Swapping side chains on a nanobody against sigma-70

The target is the RNA polymerase subunit sigma-70 from Sphingobacteriaceae.

Target sequence: MEESIFIKQINDCKGLILKLIGLYAYSINDRNDLYQEILLNAWKGINSFKGNSKFSTWLYKVALNTILTYNRNYKKPISYHSAMEDLIIPVAPQSETREDVQRLHQAIRKLDETDRVIVTLHLEGYENPEISDILGISANYVGVKLFRIKNQLQTFLTQL

Starting nanobody, numbered sequentially rather than by an antibody scheme: QVQLQESGGGLVQAGGSLRLSCTASGRTSSLKVTGWFRQAPGKDREFVAAIYPSEDYTDNAGSVKGRFTISRDNAKNTVYLQMNSLKPEDTAVYYCAANPNEFIYHPEFIEYWGQGTQVTVSS

The predicted pose of the binder on its target:
Amino acid sequence: MEESIFIKQINDCKGLILKLIGLYAYSINDRNDLYQEILLNAWKGINSFKGNSKFSTWLYKVALNTILTYNRNYKKPISYHSAMEDLIIPVAPQSETREDVQRLHQAIRKLDETDRVIVTLHLEGYENPEISDILGISANYVGVKLFRIKNQLQTFLTQL
Amino acid sequence: QVQLQESGGGLVQAGGSLRLSCTASGRTSSLKVTGWFRQAPGKDREFVAAIYPSEDYTDNAGSVKGRFTISRDNAKNTVYLQMNSLKPEDTAVYYCAANPNEFIYHPEFIEYWGQGTQVTVSS
């Protein structure tokens, strides 16, 4: 595949990739490092993409594996308060109050690393079969996780 | 820093049963999912079953649903694959797989693999 075609296809997916990075990265430098690592891993693995799924689905798989591996290997637990305030969080639809969106995003960050991705894809409008294909878990397990995540978020929101 | 070791493979007649074991060693507390793949000659590795111990949840590929059961012995840090009603189509090398995230169906992203154990089902 030509590099220019690859870069164009990546740019079409950049928005969601950056949102996913923002759930785990604590600084702008870490976010840039993660994005570059995702590009490298996708370029190295492009020959494994056979076109049986959307390019975006394959790329989100690569991105998520890169982000979660990075988060485990390079965790940087700054102060609890500081780390939560430094991250850029996706904004919910305008029908919600800004305070409610901020509280929800804070609650999402308390979730286990995989659960943050599941709920973020759900909130972006992906259906369980689509989340299943991206994450490499069963659609039924996505349903089980989402039910448990909703309960955990309710608990976290009562503490915020 | 996790090592996986499979055992329990062998030769069995169609309709028979085998029980595979996968014992993990090293930093096993980091694992979120353990499962089984298989690879028949000339084919890609394919997903068989997975277990998520913290969620008390298991999943099986459609081709083995109802015949294979995955289970875990927490005390032995071992995952089992009970294979019943075996068919010649089940002949493959069976690989244990484990990941520190919950992603199991995408073999290219799996972090830890065993060396494999041969299962041969004769007619």
């Amino acid at each position: 595949m030509e590099e220019s075609i690859f870069i164009k296809q990546i740019n079409d997916c950049k928005g969601l990739i950056l949102k996913l990075i923002g759930l785990y990265a604590y600084s702008i430098n870490d976010r840039n490092d993660l994005y570059q690592e995702i590009l490298l891993n996708a370029w190295k693995g492009i020959n494994s993409f056979k076109g049986n799924s959307k390019f975006s689905t394959w790329l989100y798989k690569v991105a998520l594996n890169t982000i979660l591996t990075y988060n485990r290997n390079y965790k940087k637990p700054i102060s609890y308060h500081s780390a939560m305030e430094d991250l850029i969080i996706p904004v919910a639809p305008q029908s919600e109050t800004r305070e409610d969106v901020q509280r929800l995003h804070q609650a999402i960050r308390k979730l286990d690393e995989t659960d943050r991705v599941i709920v973020t894809l759900h909130l972006e409008g992906y259906e369980n079969p689509e989340i299943s294909d991206i994450l490499g878990i069963s659609a039924n397990y996505v349903g089980v996780k989402l039910f448990r995540i909703k309960n955990q978020l309710q608990t976290f929101l009562t503490q915020l | 820093q996790v090592q996986l070791q499979e055992s329990g493979g062998g030769l069995v007649q169609a309709g028979g049963s085998l029980r595979l074991s996968c014992t993990a060693s090293g930093r096993t507390s980091s694992l979120k999912v353990t499962g089984w793949f298989r690879q028949a000659p000339g084919k890609d590795r394919e997903f068989v079953a997975a277990i998520y111990p913290s969620e008390d949840y298991t999943d099986n590929a459609g081709s083995v649903k109802g015949r294979f059961t995955i289970s875990r012995d927490n005390a032995k840090n071992t995952v089992y694959l009970q294979m019943n009603s075996l068919k010649p189509e089940d002949t493959a090398v069976y690989y244990c797989a484990a990941n520190p995230n919950e992603f199991i169906y995408h073999p290219e992203f799996i972090e830890y693999w065993g060396q494999g154990t041969q299962v041969t089902v004769s007619s």

All structures and outcomes here come from computational predictions of the interface, not from measurements.

Q: What does Glu55→Leu/Asp59→Ser/Pro100→Trp do to the starting nanobody?

A: It is expected to reduce affinity sharply, so the start remains the incumbent. In CDR2, Glu55 originally forms salt bridges with the target's Lys145 and Arg148, while Asp59 grazes target Ser138. In CDR3, Pro100 rests against target Arg72. Leucine cannot pair with those charges, but the new design cannot be placed reliably on the target, and no single swap can be blamed.

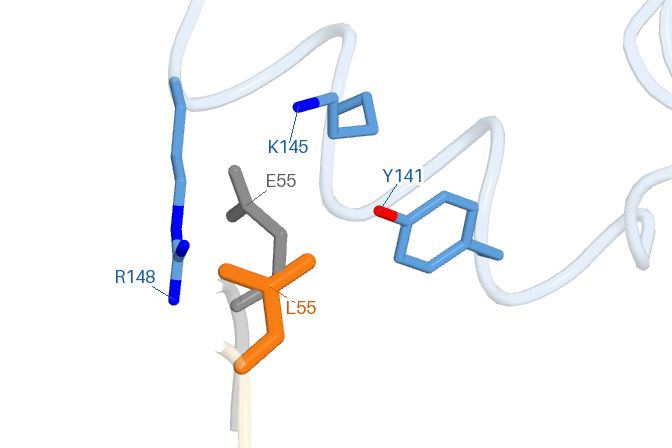
Glu55→Leu beside target Tyr141, Lys145 and Arg148, with the old side chain gray, the new one orange and target residues blue. Here and below, any dashes link polar atoms that lie close in one sampled model; the description keeps to bonds found in a majority of the models.

Q: How does Tyr52→His fare?

A: Affinity is expected to improve, and this design becomes the incumbent. Either ring at this CDR2 position lies against the target's Tyr141. Nanobody Glu55 meanwhile loses touch with target Tyr141 and Lys145, so the contacts do not explain the gain.

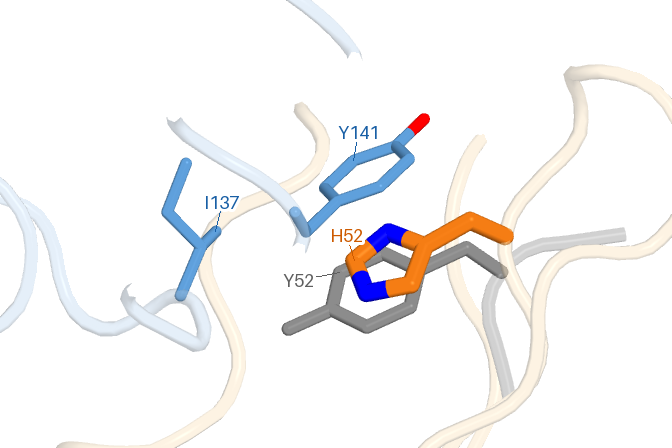
Tyr52→His near target Ile137 and Tyr141.

Q: What about Ser54→Arg/Glu55→Asp/Phe109→Tyr?

A: Together they are expected to enhance affinity, and all three carry forward. In CDR3, Phe109 touches the target's Lys61 and Asn65. Tyr109 instead nestles among target Leu64, Asn65, Leu68 and Leu135, hydrogen bonds to the backbone of target Ile134, and bonds through its own backbone to target Arg72. A ring with a polar tip suits such a greasy patch edged by backbone.

In CDR2, Asp55 keeps the salt bridge to target Arg148, while Arg54 replaces a marginal serine and brings a like charge near that same arginine. The credit belongs to the set.

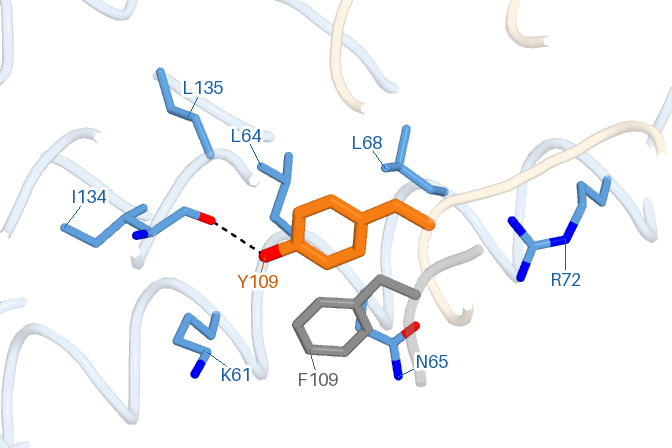
Phe109→Tyr among target Leu64, Asn65, Leu68, Ile134 and Leu135.

Q: What happens with Tyr57→Ile?

A: A large drop in affinity is predicted, and the incumbent stays. Isoleucine keeps this CDR2 position in contact with the target's Tyr141 and adds Val144, while nanobody Glu108 loses a backbone hydrogen bond to target Arg72. Perhaps a flat ring fits against Tyr141 better than a branched chain does.

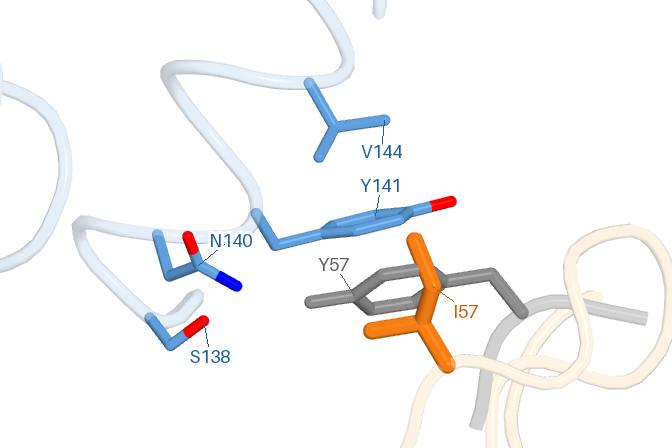
Tyr57→Ile beside target Ser138, Asn140, Tyr141 and Val144.

Q: And Tyr105→Arg?

A: This swap is expected to enhance affinity and joins the incumbent. Arginine preserves the backbone-to-backbone hydrogen bond from CDR3 to the target's Gly136 and still leans on target Gly136 and Ile137, though no longer on Ser138. No new contact accounts for the gain. Nanobody Glu108 again loses its bond to target Arg72, so that loss alone is unlikely to explain the previous result.

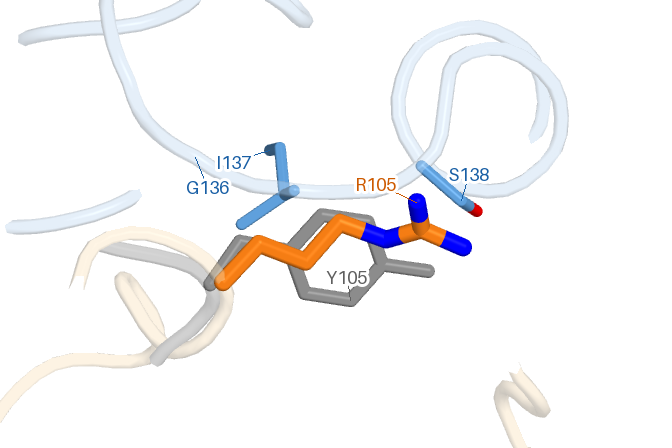
Tyr105→Arg along target Gly136, Ile137 and Ser138.

Q: What comes of Ile110→Glu?

A: Predicted affinity falls steeply, so Ile110 stays. The isoleucine only brushes the target's Arg72, and glutamate finds no lasting partner. Elsewhere in CDR3, Asn101 and Glu102 lose hydrogen bonds to target Glu113 and Thr114, respectively. The added charge may act indirectly, by unsettling the loop.

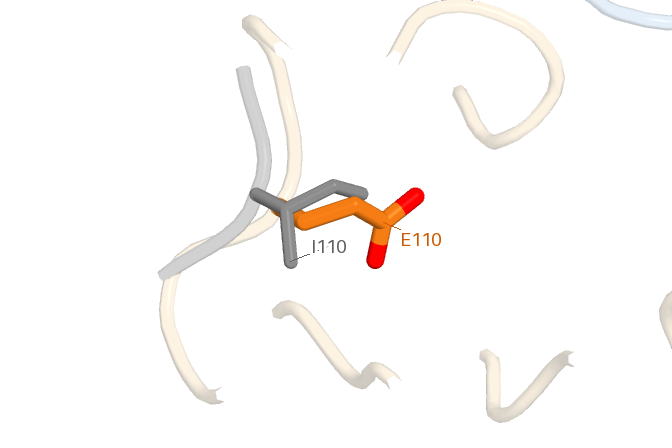
Ile110→Glu, with the old binder laid onto the new pose and no target residue close enough to draw.

Q: How does Pro100→Val compare?

A: Affinity is expected to hold steady, and the incumbent keeps proline. Both CDR3 residues merely skim the target's Glu113, which suggests that proline's rigid ring is dispensable here.

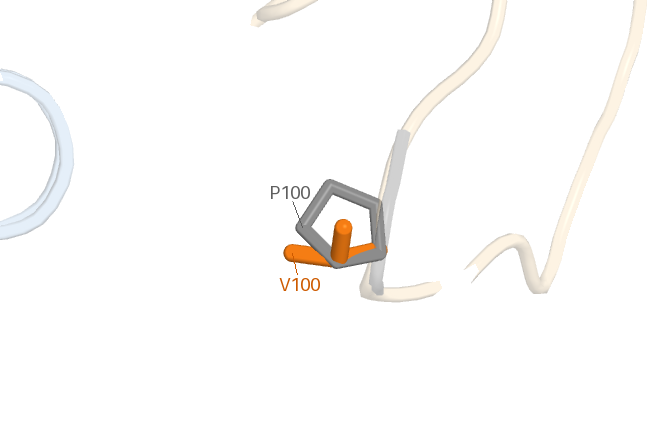
Pro100→Val, with no target residue near enough to draw.

Q: What does Asp56→Gly/His106→Asn/Tyr109→Phe do?

A: It is expected to reduce affinity greatly and is dropped. Position 56 has no stable target contact either way. His106 hydrogen bonds to the backbone of the target's Asp133 and rests on Gly136, whereas asparagine only grazes that stretch. Phe109 touches target Lys61 and Asn65, without tyrosine's leucine contacts or hydrogen bonds. CDR3 appears to loosen, though this design cannot show which swap is responsible.

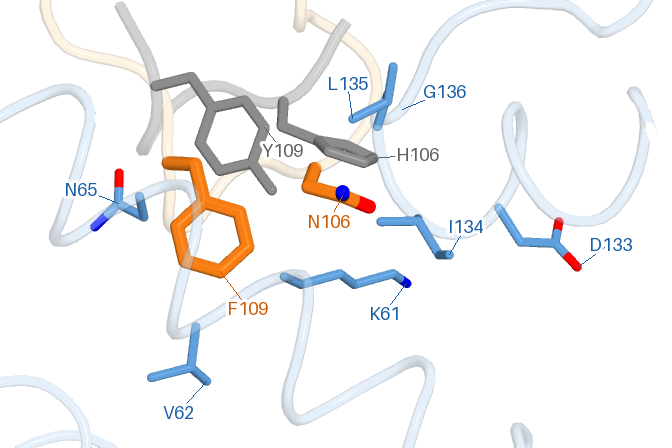
His106→Asn/Tyr109→Phe near target Lys61, Asn65, Asp133 and Gly136.

Q: What about Arg54→Pro/Tyr57→Arg/Phe103→Tyr?

A: Reduced affinity is expected, so the incumbent stands. Pro54 gives up contact with the target's Arg148, while Arg57 still lies on Tyr141. In CDR3, Phe103 sits among target Leu64, Thr114, Val117 and Leu135. Tyrosine trades Val117 for Leu68 and adds a hydrogen bond to target Tyr24. A hydroxyl may be costly in this largely nonpolar site, but losing the ring at 57 could also explain the decline.

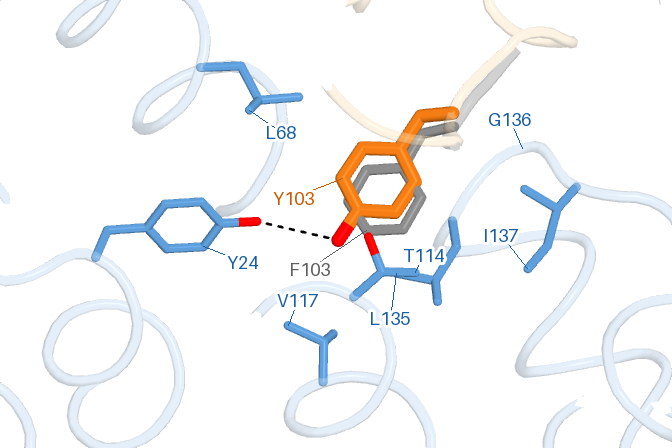
Phe103→Tyr among target Tyr24, Leu68, Thr114, Val117 and Leu135.

Q: How does Pro53→Val/Asp55→Gln/Tyr109→Ala turn out?

A: The prediction is much weaker binding, and none of the swaps is kept. Position 53 has little contact to lose. Gln55 touches the target's Tyr141 but forfeits the salt bridge to Arg148, and Ala109 is too short to cover the target's leucines. Either loss could plausibly matter.

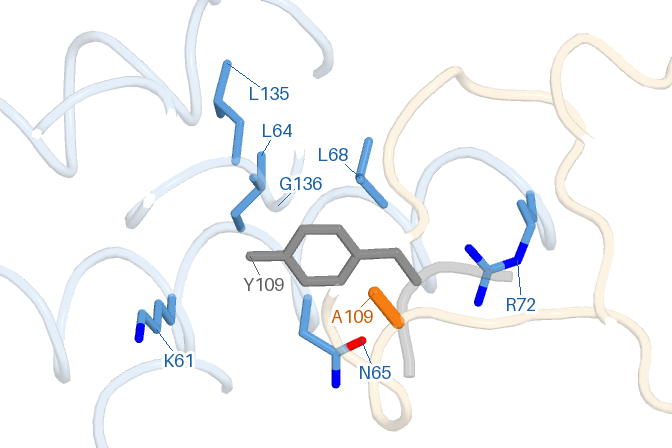
Tyr109→Ala facing target Leu64, Asn65, Leu68 and Leu135.

Q: And Pro53→Val/Asn101→His/Glu108→Asn?

A: Little change in affinity is expected, leaving the incumbent in place. Val53 makes no lasting contact. His101 exchanges a hydrogen bond to the target's Glu113 for contact with Tyr24 and Leu68, and Asn108 exchanges contact with target Asn65 for a backbone bond to Arg72. New salt bridges may offset the losses: nanobody Lys32 pairs with target Glu113, and nanobody Arg54 with target Asp112 and Asp115.

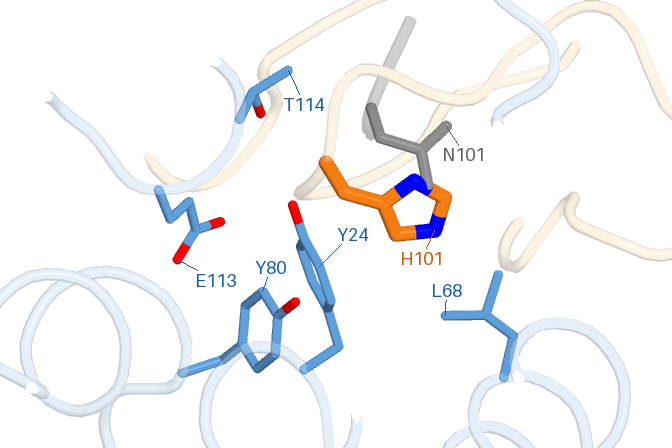
Asn101→His near target Tyr24, Leu68, Glu113 and Thr114.

Q: What is the effect of Arg54→Tyr?

A: Predicted affinity is about the same, so arginine stays. Tyrosine removes the like charge beside the target's Arg148 and lies against both that residue and Tyr141. The apparent repulsion may therefore cost little.

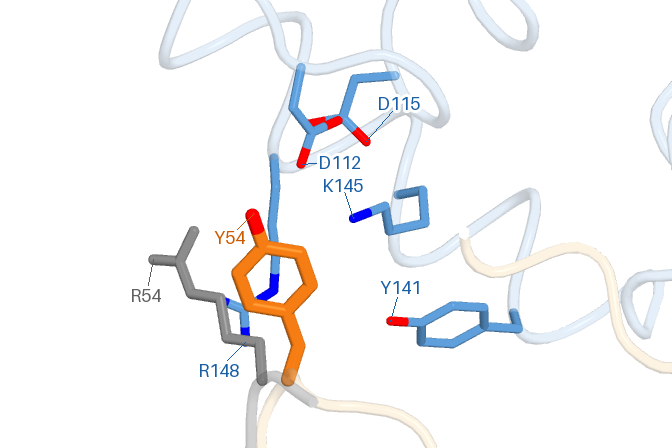
Arg54→Tyr beside target Tyr141, Lys145 and Arg148.

Q: What happens with Glu111→Asp?

A: It is expected to leave affinity essentially unchanged and is not adopted. Both CDR3 acids touch the target's Arg72, and aspartate also forms a salt bridge with it. Such pairs often yield little when water competes for the charges, which may apply here.

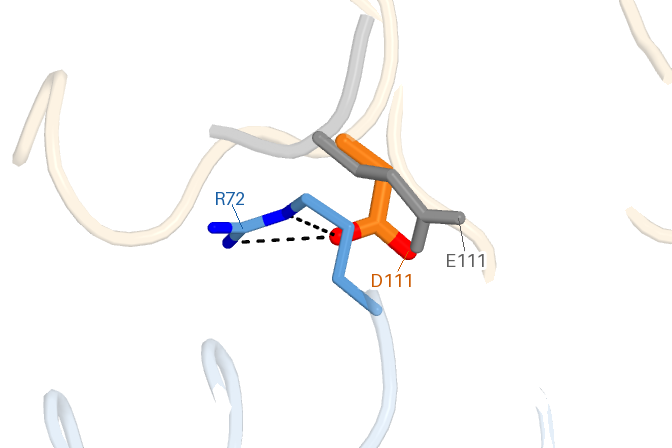
Glu111→Asp next to target Arg72.

Q: How does Asn101→Trp fare?

A: A large reduction in affinity is expected, and Asn101 is retained. Tryptophan reaches the target's Leu68 but abandons the hydrogen bond to Glu113, and neighboring nanobody Glu102 loses both its backbone bond and its packing with target Thr114. The His101 design lost those hydrogen bonds too without an overall penalty, so tryptophan's bulk, or the lack of compensating contacts, may be the difference.

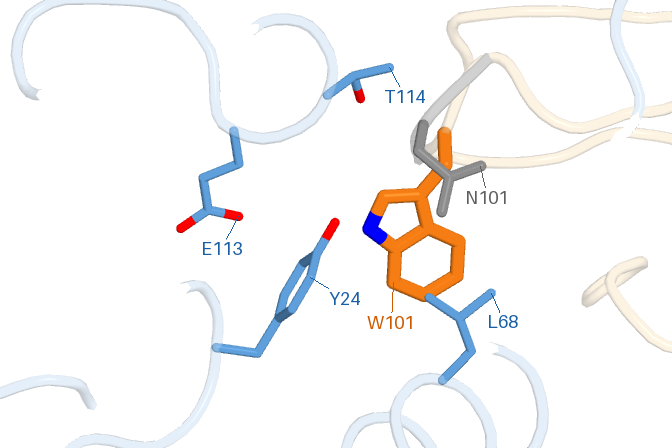
Asn101→Trp near target Tyr24, Leu68, Glu113 and Thr114.

Q: What does Tyr109→Phe do alone?

A: Computed affinity hardly moves, and the incumbent keeps tyrosine. Phenylalanine loses the bond to the target's Ile134 but still covers Leu64, Leu68 and Leu135, while nanobody His106 and Glu108 gain polar contacts. The hydroxyl thus seems optional. The earlier decline with Asp56→Gly/His106→Asn/Tyr109→Phe probably arose from the other swaps or from the combination.

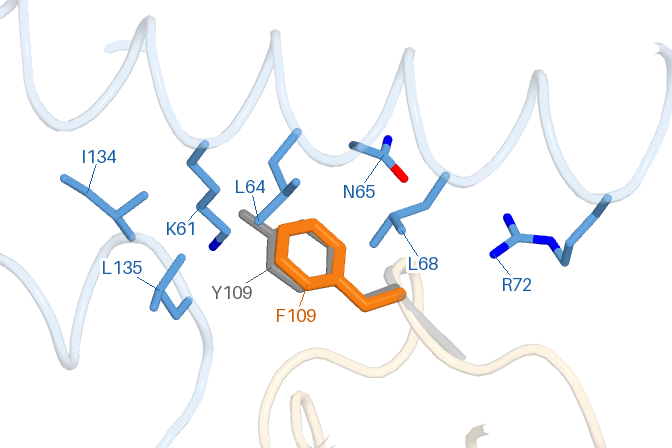
Tyr109→Phe among target Lys61, Leu64, Leu68, Ile134 and Leu135.

The best design overall carries Tyr52→His/Ser54→Arg/Glu55→Asp/Tyr105→Arg/Phe109→Tyr. Its interface is modelled with confidence, and it is expected to bind far more strongly than the start.

Final sequence: QVQLQESGGGLVQAGGSLRLSCTASGRTSSLKVTGWFRQAPGKDREFVAAIHPRDDYTDNAGSVKGRFTISRDNAKNTVYLQMNSLKPEDTAVYYCAANPNEFIRHPEYIEYWGQGTQVTVSS

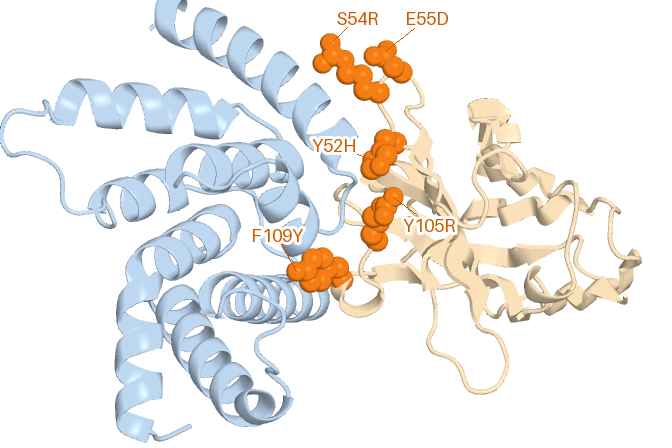
The final complex, with the target pale blue, the binder pale orange and side chains that differ from the start as orange spheres.

For this target, the predictions favor a CDR3 that covers the nonpolar surface with aromatic rings: Phe103 against target Leu64, Val117 and Leu135, and tyrosine or phenylalanine at 109 over the target's leucines. Between them, the backbones of Ile104 and Arg105 pair with target Gly136, and His106 bonds to the backbone of target Asp133. Arginine is preferred to tyrosine at 105. Glu102 supplies an acid for target Lys145, and compact, polar Asn101 meets target Glu113.

In CDR2, the favored arrangement sets His52 and Tyr57 against target Tyr141, with an acid at 55 facing target Arg148. There is room for tyrosine at 54, valine at 100 or aspartate at 111. The predictions argue against isoleucine at 57, tryptophan at 101 and glutamate at 110, even though that last position scarcely meets the target. Removing the acid at 55, the histidine at 106 or the ring at 109 also looks risky, though that evidence comes only from combined swaps.